# Mutational analysis of a nanobody designed against a lizard intestinal acid-binding protein

The target was an intestinal acid-binding protein from Lacertinae, or possibly one domain of it: MAFDGTWKVEKSENYEKFMEAMGINLVKRKLGAHDNLKIIIQQDGNKFTIKESSNFRTIEIVFNLKENFDYSLADGTELHGNWDLKGSQLVGTFNRKDNGKELKALREIEGDEMIQTYVYEGVTAKRIFKRG

The starting binder was a nanobody (VHH) of 118 residues: QVQLQESGGGLVQAGGSLRLSCAASGSTSSADAYGWYRQAPGKEREFVAAIFRNYFTAYADSVKGRFTISRDNAKNTVYLQMNSLKPEDTAVYYCAVTLNVYSNLDYWGQGTQVTVSS

The site centered on a helical stretch of the target carrying Leu26, Val27, Lys28, Lys30, Leu31 and His34, bordered by the loop residues Asn25, Asn55, Phe56 and Gly76. In the starting model, the binder's framework residues Tyr37 and Phe47 lay along this stretch, and CDR1 touched target Leu31. CDR2 met target Leu31, His34, Asn55 and Phe56, while CDR3 reached target Asn25, Val27, Lys28 and Gly76.

All structures and binding outcomes were computed, and none came from experiment. Residues are numbered sequentially along each chain, without an antibody numbering scheme. Each variant was made by mutating the incumbent, the best binder design up to that point.

## 1. I51L and F52L

The CDR2 pair I51L and F52L was predicted to be strongly deleterious, and the starting design remained the incumbent. Binder Ile51 had made no consistent contact, whereas Phe52 had rested against target Leu31 and Phe56. The variant could not be placed reliably on the target. Loss of the aromatic ring from this hydrophobic patch was a likely cause, although the pair did not separate the two mutations.

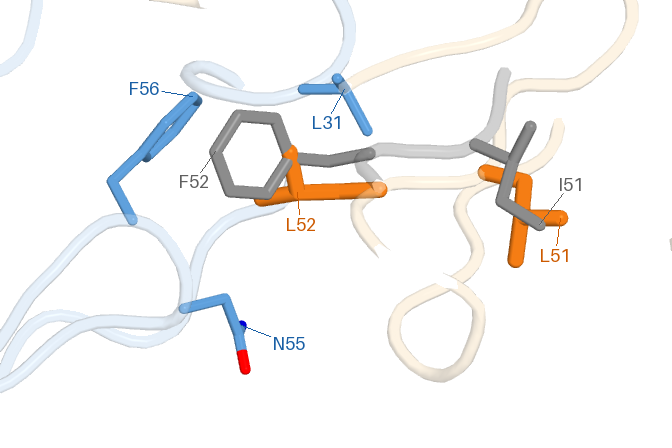
F52L and I51L are shown near target Leu31, Asn55 and Phe56, with old side chains in gray, new ones in orange and target residues in blue. Dashes in these pictures mark polar contacts in a single prediction; a bond that most other predictions lack is treated as absent in the text.

## 2. T98Y, N100Y, V101K and D106Y

With T98Y, N100Y, V101K and D106Y in CDR3, predicted binding was greatly reduced, and the set was discarded. In the incumbent, binder Val101 formed a backbone hydrogen bond to target Lys28, and binder Asp106 hydrogen-bonded to target Asn25 and lay against Val27. Binder Thr98 and Asn100 only grazed the site. No dependable complex emerged for the variant. Three tyrosines may have crowded the loop, or the new lysine may have been repelled by target Lys28.

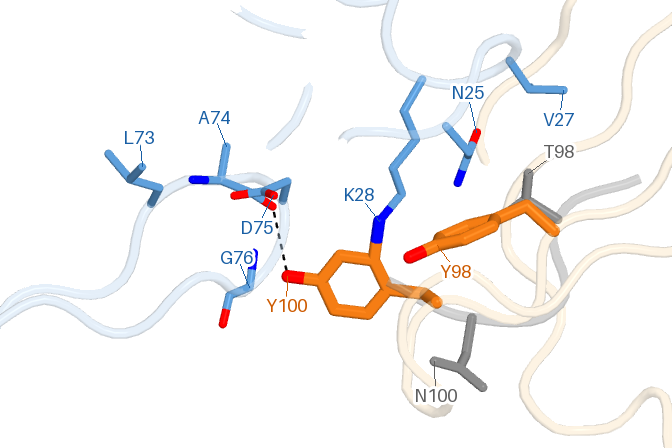
N100Y and T98Y are shown with target Asn25, Val27, Lys28 and Leu73 to Gly76.

## 3. Y55N, F56Y, T98I and Y102N

The variant carrying Y55N and F56Y in CDR2 and T98I and Y102N in CDR3 was disfavored by the calculation and was not kept. Binder position 55 stayed off the target, while the new Tyr56 retained target Asn55 and added Asn36. Binder Ile98 pressed against target Val27, Lys28 and Leu31, and binder Tyr37 gained a hydrogen bond to the Val27 backbone. Binder Asn102 touched target Asp75, whereas the tyrosine had covered Gly76. These broader contacts did not explain the decline.

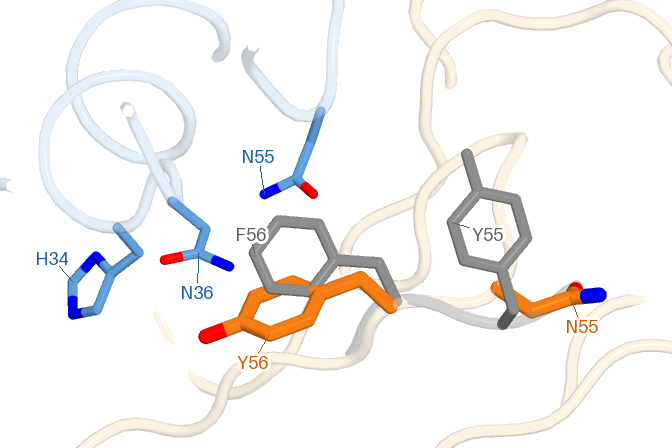
F56Y and Y55N are shown with target His34, Asn36 and Asn55, the old binder being superimposed on the new pose.

## 4. F52M

The single mutation F52M was predicted to weaken binding greatly and was rejected. Once binder Phe52 no longer lay against target Leu31 and Phe56, the binding mode became uncertain. Methionine is hydrophobic but flexible, so the result suggested that this patch favored the flat, rigid surface of a ring.

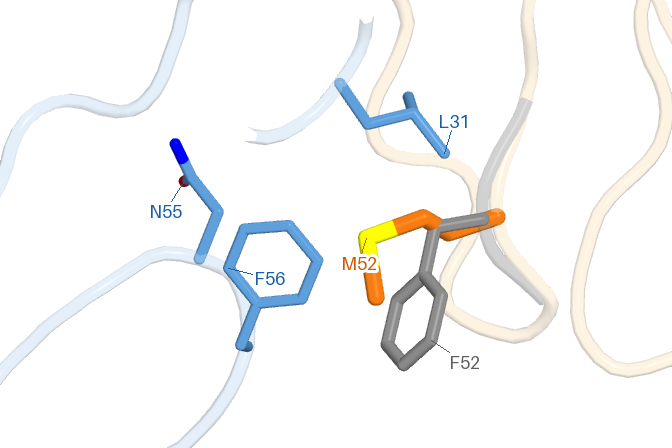
F52M is shown beside target Leu31, Asn55 and Phe56.

## 5. F52L

F52L alone was strongly disfavored by the calculation, leaving the incumbent unchanged. The model again gave no reliable arrangement to replace the one in which binder Phe52 met target Leu31 and Phe56. This mutation was thus sufficient for a loss like that of variant 1. Neither a branched nor an unbranched nonpolar side chain had substituted for phenylalanine.

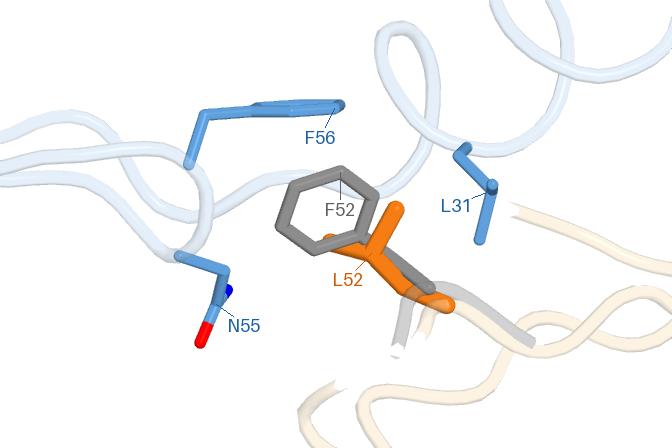
F52L is shown beside target Leu31, Asn55 and Phe56.

## 6. V101I

V101I in CDR3 was predicted to be beneficial, and this variant became the incumbent. Binder Val101 had engaged target Lys28 through a backbone hydrogen bond, whereas Ile101 packed against both Lys28 and target Phe56. Isoleucine keeps the branching of valine and adds one carbon. That extra reach probably allowed it to span the aliphatic part of the lysine and the nearby ring.

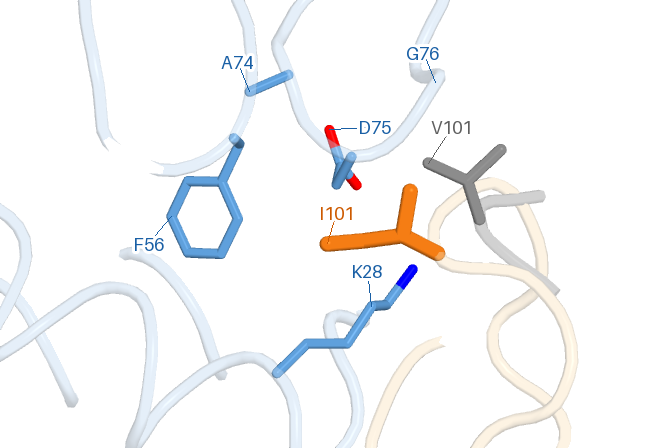
V101I is shown with target Lys28, Phe56 and Ala74 to Gly76.

## 7. Y34M and T98S

Combining Y34M in CDR1 with T98S in CDR3 reduced predicted binding, and the pair was dropped. Binder position 34 made no lasting contact in either form. Binder Thr98 had skimmed target Val27 and Lys28, while its replacement hydrogen-bonded to target Asn25. Backbone hydrogen bonds also appeared from binder Asn100 to target Lys28 and from binder Ser103 to target Asn25. However, binder Ile101 lost its packing against Lys28, which may have offset these polar gains.

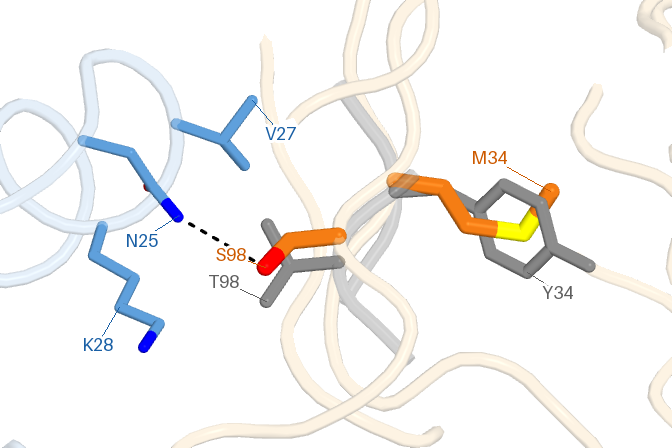
T98S and Y34M are shown with target Asn25, Val27 and Lys28.

## 8. T98S

On its own, T98S was predicted to be strongly deleterious, so the V101I design stayed in place. Binder Ser98 again exchanged marginal contact with target Val27 and Lys28 for a hydrogen bond to target Asn25. The contacts accounted neither for so large a loss nor for the milder one seen alongside Y34M. An added hydrogen bond was evidently no assurance of a better prediction.

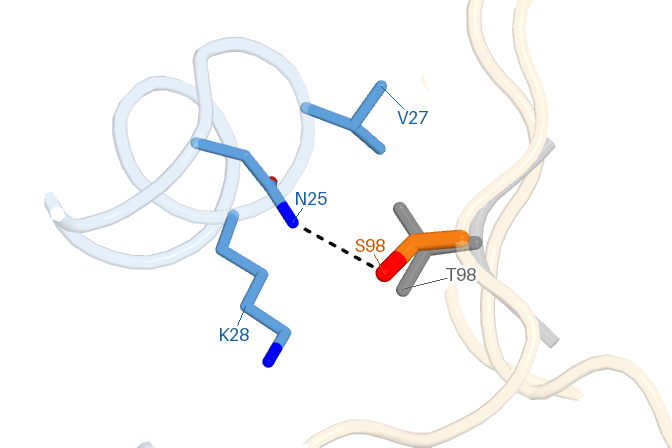
T98S is shown with target Asn25, Val27 and Lys28.

## 9. Y34N, A50F, S103T and L105I

The variant with Y34N, A50F, S103T and L105I was predicted to bind more weakly and was set aside. Binder positions 34 and 105 stayed out of steady contact, and Thr103 preserved the backbone hydrogen bond to target Lys28. In CDR2, Ala50 had only brushed target Leu31, whereas Phe50 lay against Leu31 and His34. Meanwhile, binder Phe52 lost target Leu31, and binder Ile101 lost its packing against target Lys28 and Phe56. The new ring may have displaced more useful contacts, though its effect was not isolated.

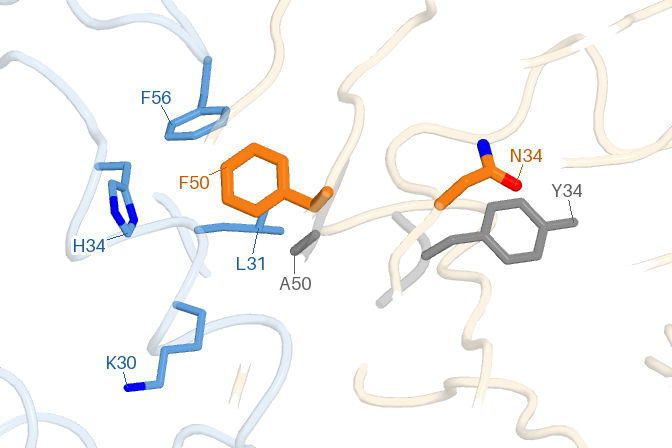
A50F and Y34N are shown with target Lys30, Leu31, His34 and Phe56.

## 10. F52D and N104E

F52D together with N104E sharply reduced predicted binding, and neither was retained. In the incumbent, binder Phe52 contacted target Leu31, Asn55 and Phe56, while Asn104 in CDR3 lightly touched target Asn25 and Lys28. The variant had no well-defined position on the target. Burying a carboxylate against nonpolar side chains is costly, which made F52D the likelier cause, but N104E could not be excluded.

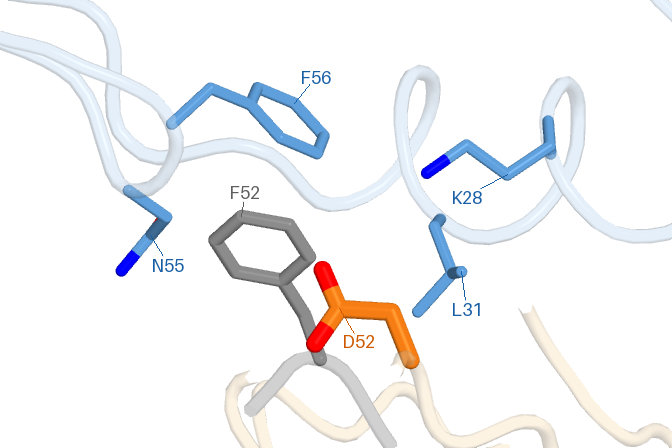
F52D is shown with target Lys28, Leu31, Asn55 and Phe56.

## 11. A58V

A58V in CDR2 was disfavored by the calculation, and the incumbent stood. Both alanine and valine at this binder position lay against target His34. The larger side chain therefore found no new partner, and the contacts offered no clear reason for the loss.

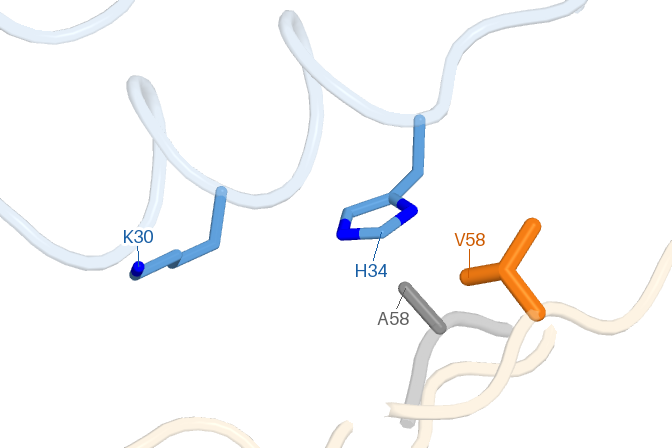
A58V is shown with target Lys30 and His34.

## 12. A31I, A58V, T98S and D106L

With A31I, A58V, T98S and D106L, predicted binding was improved, and all four joined V101I in the incumbent. Binder Asp106 had by then been only loosely associated with target Asn25 and Val27, whereas Leu106 packed against both. Binder Val58 now reached target Leu31 as well as His34, binder Ser98 hydrogen-bonded to target Asn25, and position 31 in CDR1 remained off the interface.

Elsewhere, binder Asp32 formed a salt bridge with target Lys28, and binder Tyr37 traded contact with target Val27 for a hydrogen bond to the Leu26 backbone. Binder Ile101 lost its packing against target Lys28 and Phe56. Leucine plausibly suited the nonpolar surface of Val27 better than aspartate, but no single mutation could be credited. Notably, A58V and T98S had each been disfavored alone, so their effects either depended on context or were outweighed.

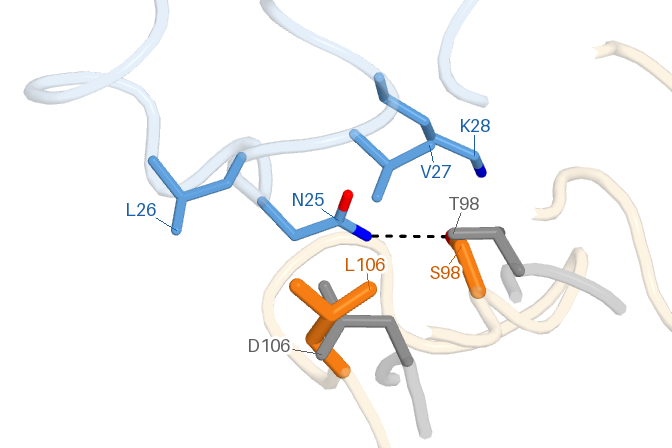
D106L and T98S are shown with target Asn25, Leu26, Val27 and Lys28.

## 13. T28S and A33P

The CDR1 variant with T28S and A33P was predicted to bind more tightly, and both mutations were carried forward. Binder position 28 had no stable contact before or after. Binder Ala33 had scarcely reached target Val27 and Leu31, whereas Pro33 fitted against Val27, Lys28 and Leu31. Target Lys28 lost its salt bridge with binder Asp32 and its backbone hydrogen bond with binder Leu99, but gained backbone hydrogen bonds with binder Ile101 and Ser103. Binder Tyr102 also regained target Gly76. Proline may have supplied a compact nonpolar surface and stiffened the loop, although it was not tested without T28S.

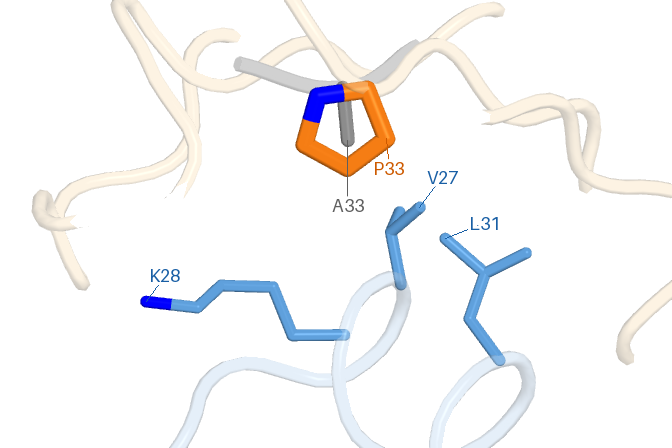
A33P is shown with target Val27, Lys28 and Leu31.

## 14. F52S and I101L

The pairing of F52S with I101L was predicted to be deleterious and was not adopted. Binder Ser52 made only glancing contact with target Leu31, where phenylalanine had covered both Leu31 and Phe56. Binder Leu101 kept the backbone hydrogen bond to target Lys28 but lacked the packing against target Lys28 and Phe56 that Ile101 showed in the incumbent. Both positions thus withdrew from the same target ring, which probably contributed to the loss.

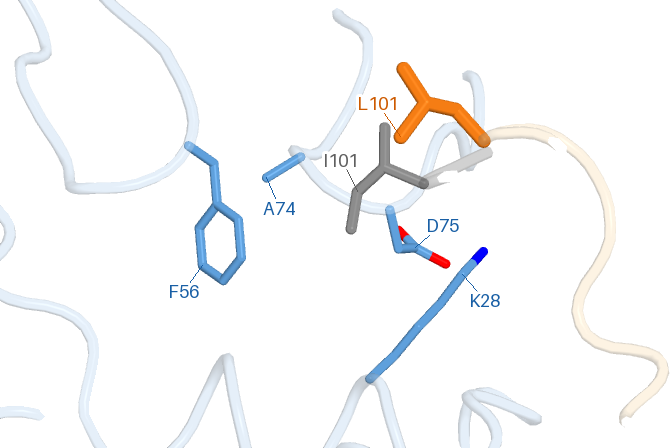
I101L is shown with target Lys28, Phe56, Ala74 and Asp75.

## 15. Y55H and A96L

Introducing Y55H in CDR2 and A96L in CDR3 reduced predicted binding, and the incumbent was retained. Binder His55 lost the tyrosine's faint contact with target Asn55. Binder Leu96 settled against target Val27, which alanine had hardly reached, but binder Leu106 lost that same partner. The hydrogen bond from binder Tyr37 to the target Leu26 backbone also disappeared, as did the contact between binder Phe56 and target Phe56. The two leucines may have competed for limited space.

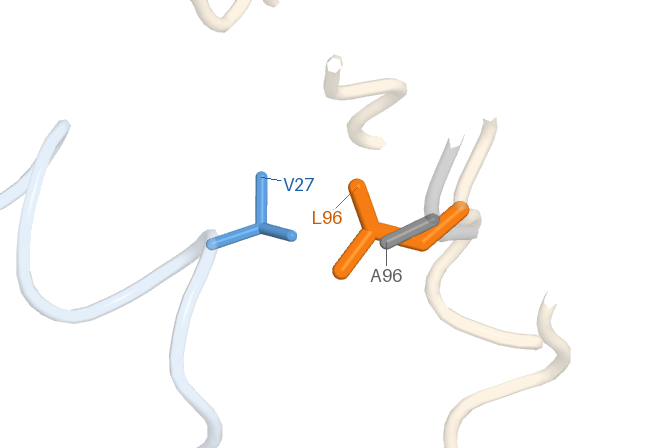
A96L is shown with target Val27.

## The final design

The best design overall was variant 13: QVQLQESGGGLVQAGGSLRLSCAASGSSSSIDPYGWYRQAPGKEREFVAAIFRNYFTVYADSVKGRFTISRDNAKNTVYLQMNSLKPEDTAVYYCAVSLNIYSNLLYWGQGTQVTVSS

It carried T28S, A31I, A33P, A58V, T98S, V101I and D106L. Its interface was modelled with confidence, and its predicted binding was greatly improved over that of the starting design.

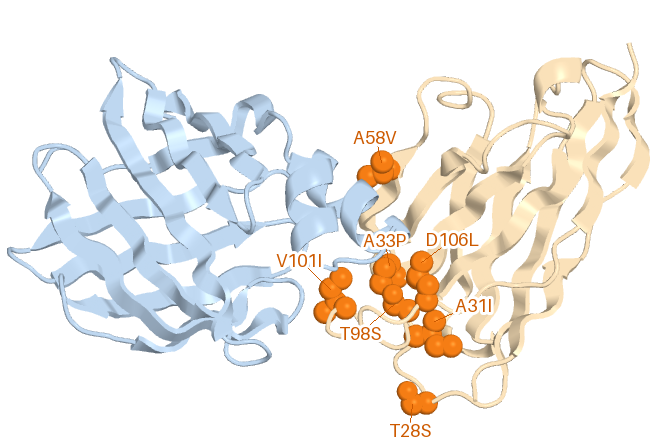
The whole final complex is shown with the target in pale blue, the binder in pale orange and the side chains that differ from the start as orange spheres.

## What the predictions favored at this site

The predictions favored close nonpolar packing around target Leu31 and Phe56. The clearest preference was for phenylalanine at binder position 52, since every variant that replaced it was disfavored. Isoleucine at binder position 101, lying against target Lys28 and Phe56, was the only gain shown by a single mutation. Binder Pro33, Val58 and Leu106 covered the target helix with modestly sized nonpolar side chains, although each was favored only in combination. Binder Tyr37, Phe47, Phe56, Tyr102 and Trp108 added aromatic packing.

Polar contacts centered on target Asn25 and Lys28. In the final model these were met by backbone hydrogen bonds from binder Ile101 and Ser103 and by the small polar residues Ser98 and Asn104, although Ser98 had been strongly disfavored when introduced alone.

The calculations argued against aliphatic, polar or charged replacements at binder position 52, and against adding several bulky or charged residues to CDR3 at once. More tentatively, they favored keeping alanine at binder positions 50 and 96, where larger side chains gained contacts while established ones were lost.